# Shaping a minibinder against the UPF0102 protein DEP13_01820

A loop lysine, engaged through both its backbone and its charged tip, marks the binding site on DEP13_01820, a UPF0102 protein from Gammaproteobacteria. Nearby runs a helix that mixes leucines with charged residues.

Target sequence: MLKAQLGKLAEREATRYLESQGLRMFVSNFSCKFGEIDLIMTANAQTLVFVEVRSRCEQVYGSALDTVTAGKQAKLKRTAELFLLARPRYQHFNCRFDVVGIQTNSKHPERITWIRNAV

Starting binder, 92 residues: MDDELDDFFDNFNFNDDDALKNGARRLIALARRRRDSAGSQAQRYARMAIRFLDLFSPEELAEILASLSDPEDRELFREAARRLEERRRRRR

The two are predicted to dock like this:
Amino acid sequence: MLKAQLGKLAEREATRYLESQGLRMFVSNFSCKFGEIDLIMTANAQTLVFVEVRSRCEQVYGSALDTVTAGKQAKLKRTAELFLLARPRYQHFNCRFDVVGIQTNSKHPERITWIRNAV
Amino acid sequence: MDDELDDFFDNFNFNDDDALKNGARRLIALARRRRDSAGSQAQRYARMAIRFLDLFSPEELAEILASLSDPEDRELFREAARRLEERRRRRR
Repeated sequence: MLKAQLGKLAEREATRYLESQGLRMFVSNFSCKFGEIDLIMTANAQTLVFVEVRSRCEQVYGSALDTVTAGKQAKLKRTAELFLLARPRYQHFNCRFDVVGIQTNSKHPERITWIRNAV
Repeated sequence: MDDELDDFFDNFNFNDDDALKNGARRLIALARRRRDSAGSQAQRYARMAIRFLDLFSPEELAEILASLSDPEDRELFREAARRLEERRRRRR
């Protein structure tokens, strides 16, 4: 229960942050056999941004965000491809994959790291 | 059916292996039925079928082919698989 609530809080925080940066929410929590994508947003008239949200302790935060495994990358790309196939109107959009890291200390301001084109 | 691609996945269970395999069979049959369509629609159906097959491993593709009972669907599947292999080589 608490883990699921913390995950949803991190996703909402990432959404608010990315919206403040000019992105717009499109779809949250898309899931299929090949994997899942936390957030799918638009970043202008013709760009889809597939976002992985990570919630981390402060002491491991930076090093973990620099590495997305080849296996995770493949799952994200297959999942995004199925998403696009299901939505033919978006087939011509530019696509990219971003990572947002959120440090979730209870008493500190949240730290947000946004890495564009991380995959 | 005027725009079957727009609604093809509307009620689709993306987490179900049988649904995904059935989707592949339906796209092959759709591409076969629409081969003689005029303009860009014939190309859309064919491209969609190839891109959908590109999501599957070689083992999964063999499973889908084995599940096709119609000889014309099997032949179209093999043609789509050849074109997929050409696309994969060009990405290099």

That lysine is target K33, and the helical part of the site spans R78 to Q91. Each step mutates the template, meaning the best design so far. Every structure, gain, loss and tie here is computed rather than measured.

## L55G

Say we put L55G into the binder: gain, loss or no real change?

A large predicted loss. L55, in binder helix 3, rests against target F34, E81, L82 and L85. Glycine has no side chain to fill that space, and the variant cannot be reliably placed on the target. The template keeps leucine.

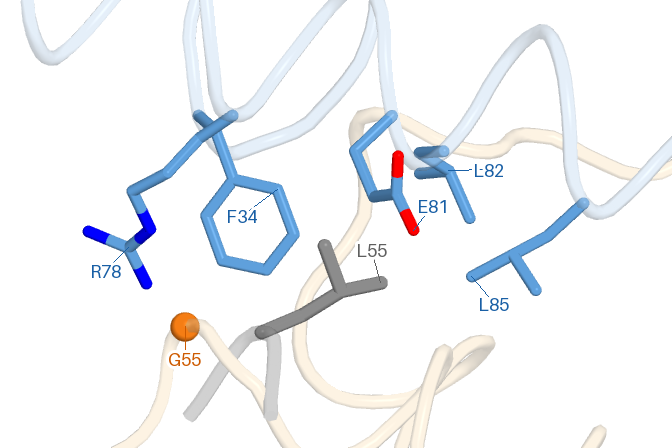
L55G laid onto the earlier pose, with the old residue gray, the new one orange, and target F34, R78, E81, L82 and L85 blue. In every panel, a dashed line is a polar contact in that particular model; a bond that most other predictions lack is treated as absent in the text.

## M48N

Does M48N undermine what the template already does well?

No, it is predicted to build on it. This helix 3 position trades contact with target L85 for a hydrogen bond to Q91. A small amide may suit this polar edge, though the bond itself need not be the cause. M48N joins the template.

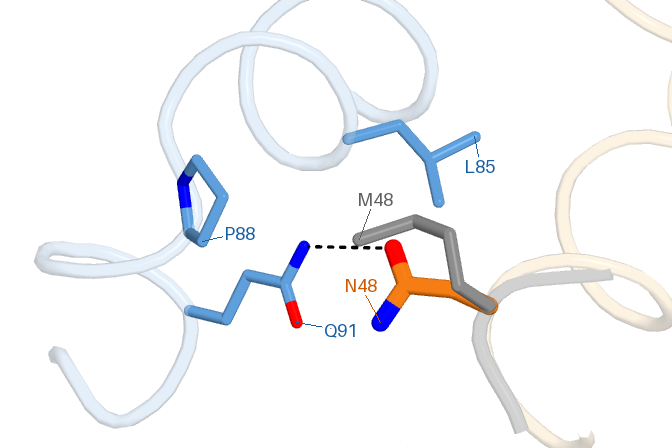
M48N beside target L85, P88 and Q91.

## D6E, F8I and R44F

With D6E, F8I and R44F, would the binder hold on more firmly?

Yes, a firmer hold is predicted, and all three are carried forward. In helix 1, the longer E6 keeps the salt bridge to target R89 and also reaches P88. Binder position 8 makes no lasting contact either way, while F44 only grazes target P88 and Q91, much as arginine grazes P88.

Elsewhere, binder L5, L20 and N48 gain packing, and N15 loses its hydrogen bond to target S31. No single mutation can take the credit.

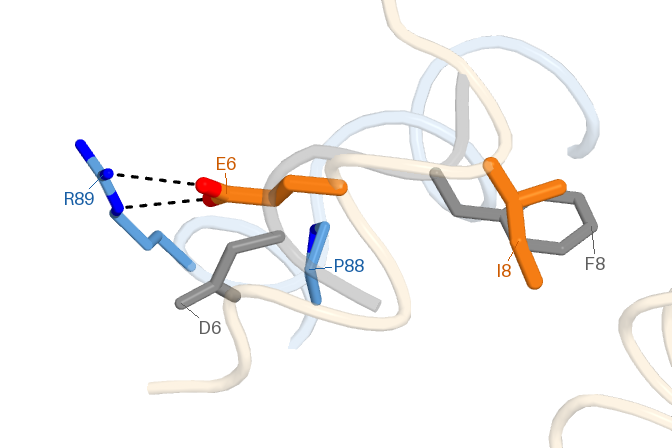
D6E and F8I with target P88 and R89.

## L55W

How does L55W alter the way the binder recognises the target?

Predicted recognition worsens sharply, so leucine stays. Tryptophan still meets target F34 and L82 and leans on R78 and T79, but gives up the E81 contact and the backbone hydrogen bond to R78. Binder F9, L20 and R51 also lose contacts, suggesting that the double ring is too bulky.

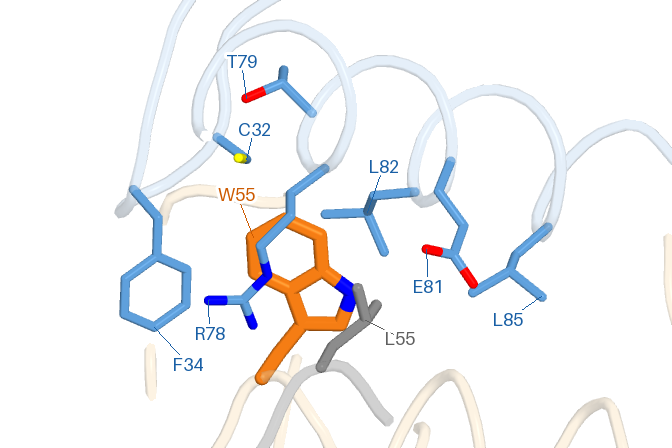
L55W among target F34, R78, T79, E81 and L82.

## N48F

Suppose we introduce N48F: does binding rise, fall or hold?

It is predicted to hold about level, and N48 remains. Phenylalanine keeps the contact with target L85 but cannot hydrogen-bond to Q91. New contacts from binder M1 to target P88 and binder N15 to target S31 may compensate, or the lost bond may matter little.

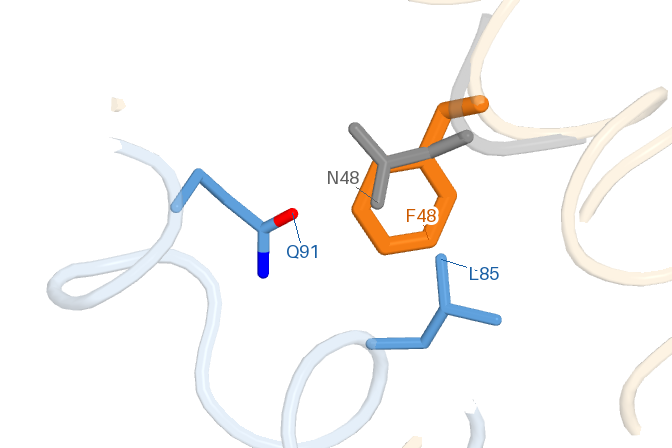
N48F beside target L85 and Q91.

## F9Y, N48T and L55V

Do F9Y, N48T and L55V together undercut the template?

Yes, predicted binding suffers badly, and none is kept. In the template, F9 covers target L85 and A86, N48 meets L85 and Q91, and L55 sits against F34, E81 and L82. The variant has no dependable bound arrangement, and the damage cannot be assigned to one mutation.

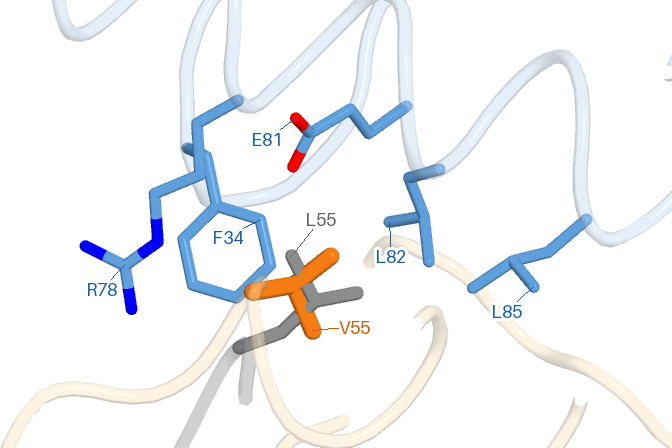
L55V with target F34, R78, E81, L82 and L85.

## L55A

Would L55A give the binder a firmer grip?

No, the expected grip is far weaker, and the template stands. Alanine preserves the backbone hydrogen bond to target R78 and the F34 contact, but no longer reaches E81 or L82. Binder L20 loses L82 too. The backbone bond apparently cannot make up for missing side-chain bulk.

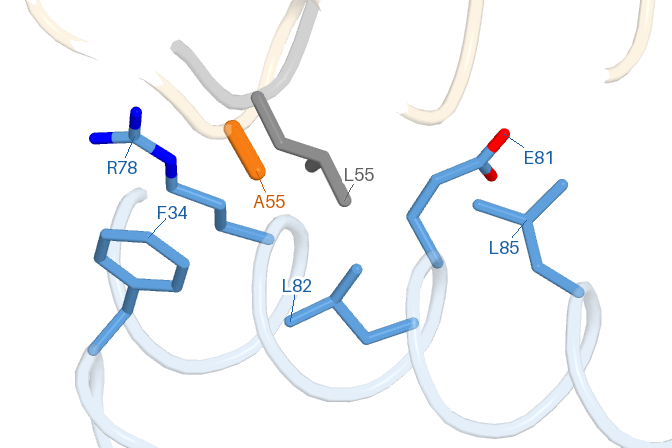
L55A facing target F34, R78, E81 and L82.

## F14W

What does F14W do to recognition of the target?

Modelled recognition becomes much worse, so F14 stays. In this binder loop, either ring touches target F30, C32, L82 and A86 while the backbone hydrogen-bonds to that of K33. The losses lie in binder helix 1, where E6 leaves target P88 and R89, and F9 leaves L85. The larger ring may shift how the binder sits.

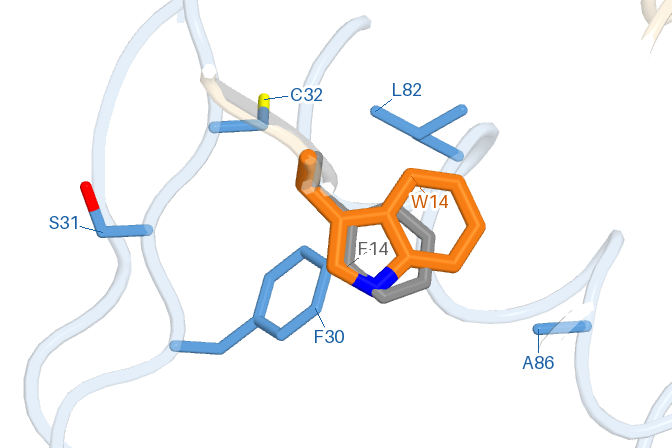
F14W against target F30, C32, L82 and A86.

## L55Y

Say the binder carries L55Y: gain, loss or neither?

No real change is predicted, and leucine is retained. Tyrosine lies against target F34, R78 and L82 and hydrogen-bonds to the backbone of the latter two. These bonds may offset what goes missing: this position's E81 contact, binder R51's salt bridge to E81, and binder L20's contact with L82.

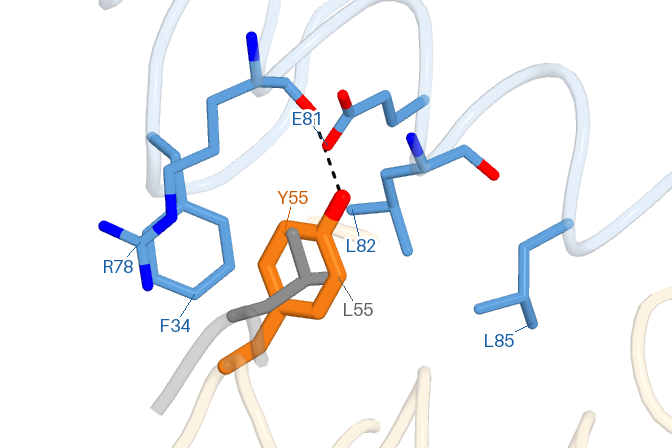
L55Y among target F34, R78, E81 and L82.

## F44Q

Does F44Q erode the template's hold?

No, it is predicted to keep pace, though it is not adopted. F44, in binder helix 3, only brushes target P88 and Q91, and glutamine makes no persistent contact. Binder N48 also lets go of target L85 and Q91, which suggests that these contacts are dispensable.

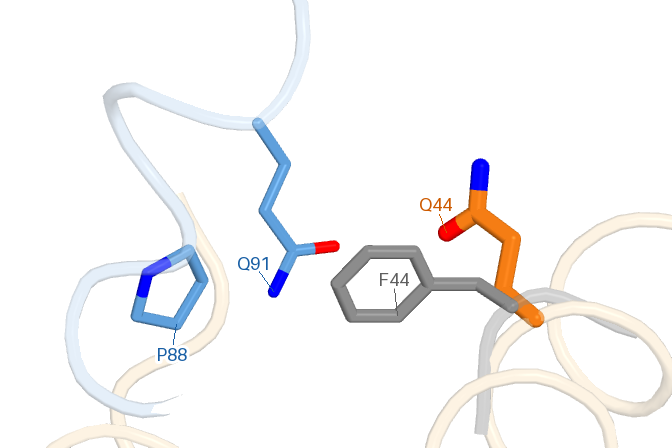
F44Q near target P88 and Q91.

## F14M

Would a binder with F14M cling more tightly?

No, it is expected to cling less tightly, so phenylalanine remains. Methionine keeps target F30, C32 and L82 and the backbone bond to K33, but misses A86. Binder N48 also slips off target L85. A flexible chain probably fills this pocket less well than a flat phenyl ring.

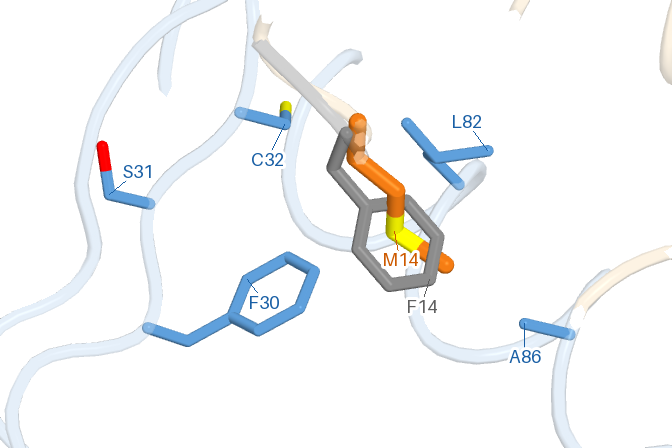
F14M with target F30, C32, L82 and A86.

## R51Y

How does recognition respond to R51Y?

It is predicted to worsen greatly, and arginine stays. From binder helix 3, R51 forms a salt bridge with target E81 and a hydrogen bond with Q91. Tyrosine exchanges both for contact with L85, while binder F9 loses L85 and binder L55 loses E81. An uncharged ring seems a poor substitute for arginine's long polar reach.

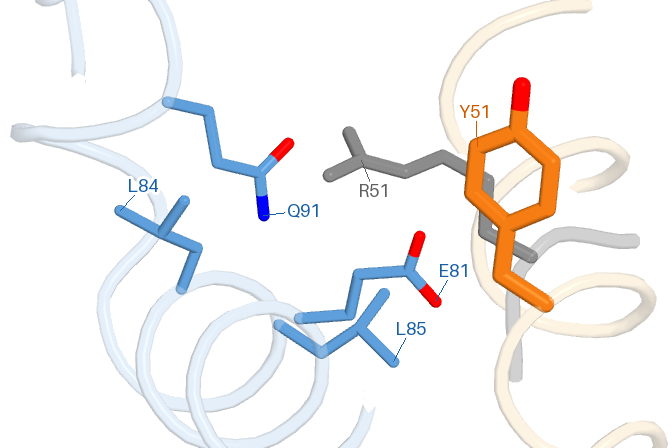
R51Y beside target E81, L84, L85 and Q91.

## E6D

If we make E6D, is binding better, worse or much the same?

Much the same, by prediction, and the template keeps E6. The shorter aspartate loses the salt bridge to target R89 and only skims P88, while binder F9 and N48 lose target L85. The contacts do not explain why this costs so little, but the reversal suggests that D6E alone does not account for the earlier gain.

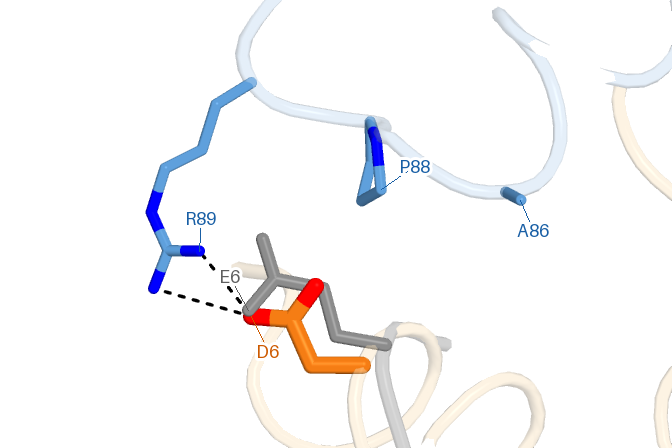
E6D near target A86, P88 and R89.

## D2F

Does D2F compromise what the template achieves?

No, it improves predicted binding and enters the template. Near the start of binder helix 1, aspartate scarcely reaches target P88, whereas phenylalanine settles against both P88 and R89. Binder F44 also closes onto P88. The proline ring and the arginine's hydrocarbon stem plausibly make a good shelf for an aromatic side chain.

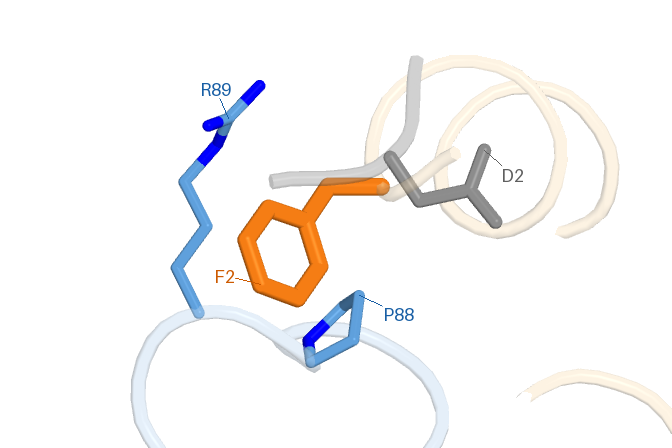
D2F beside target P88 and R89.

## A81M

Would the binder hold the target more securely with A81M?

No, the computed hold is about as before, and alanine stays. Neither residue makes lasting target contact from this spot in binder helix 5, so the extra length probably has nothing to grip.

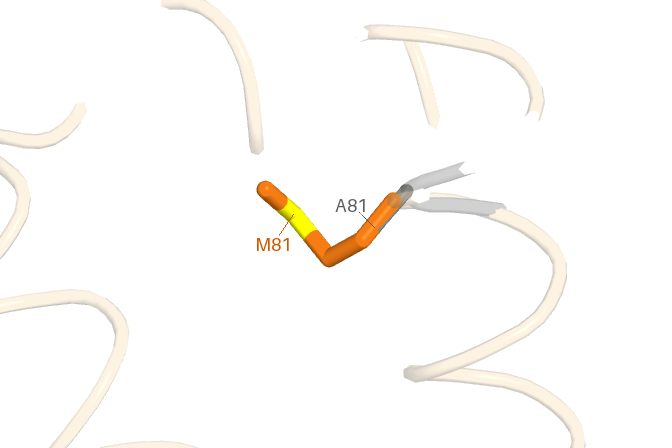
A81M, with no target residue close enough to draw.

## Q41I

How does Q41I affect recognition?

Predicted recognition is essentially unchanged, and glutamine is kept. Although position 41 shares binder helix 3 with R51 and L55, neither side chain here steadily engages the target, which likely explains the tie.

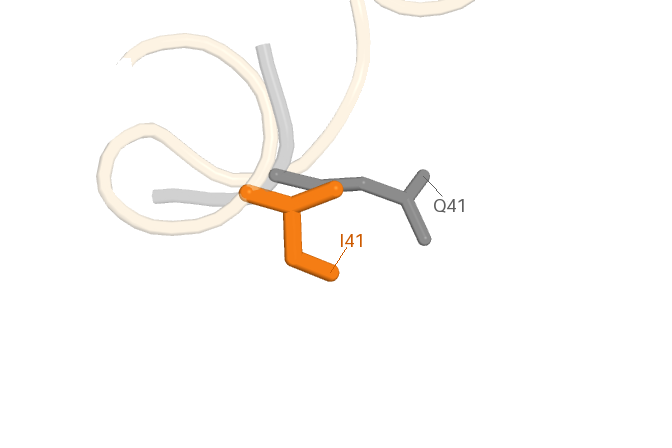
Q41I, with no target residue within drawing range.

## The final design

The best design carries D2F, D6E, F8I, R44F and M48N. It is predicted to bind far better than the starting binder, with a confidently modelled interface.

Final sequence: MFDELEDIFDNFNFNDDDALKNGARRLIALARRRRDSAGSQAQFYARNAIRFLDLFSPEELAEILASLSDPEDRELFREAARRLEERRRRRR

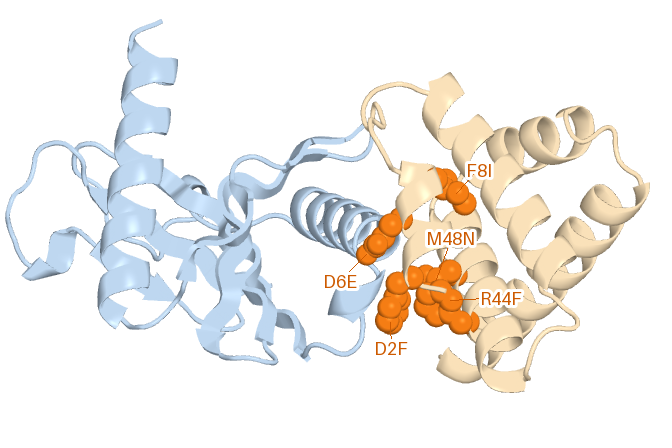
The final complex, with the target pale blue, the binder pale orange and the mutated side chains as orange spheres.

## What does this target want from a binder?

The predictions favor well-fitted hydrophobic side chains around target L82. Binder position 14 does best with phenylalanine, as methionine is worse and tryptophan much worse. Position 55 takes leucine or tyrosine, while glycine, alanine and tryptophan are choices to avoid. Binder F9 and F52 extend the patch over target L85, although neither is tested alone.

Around that core, the predictions favor arginine over tyrosine at binder position 51, facing target E81 and Q91, and phenylalanine over aspartate at position 2, against target P88 and R89. At position 48, asparagine beats methionine, and phenylalanine does about as well as asparagine. Positions 6, 41, 44 and 81 tolerate the single mutations tried.

Target K33 stays paired with the binder's F14 backbone and with the acidic side chains of binder D17 and E60, whose individual contributions remain untested.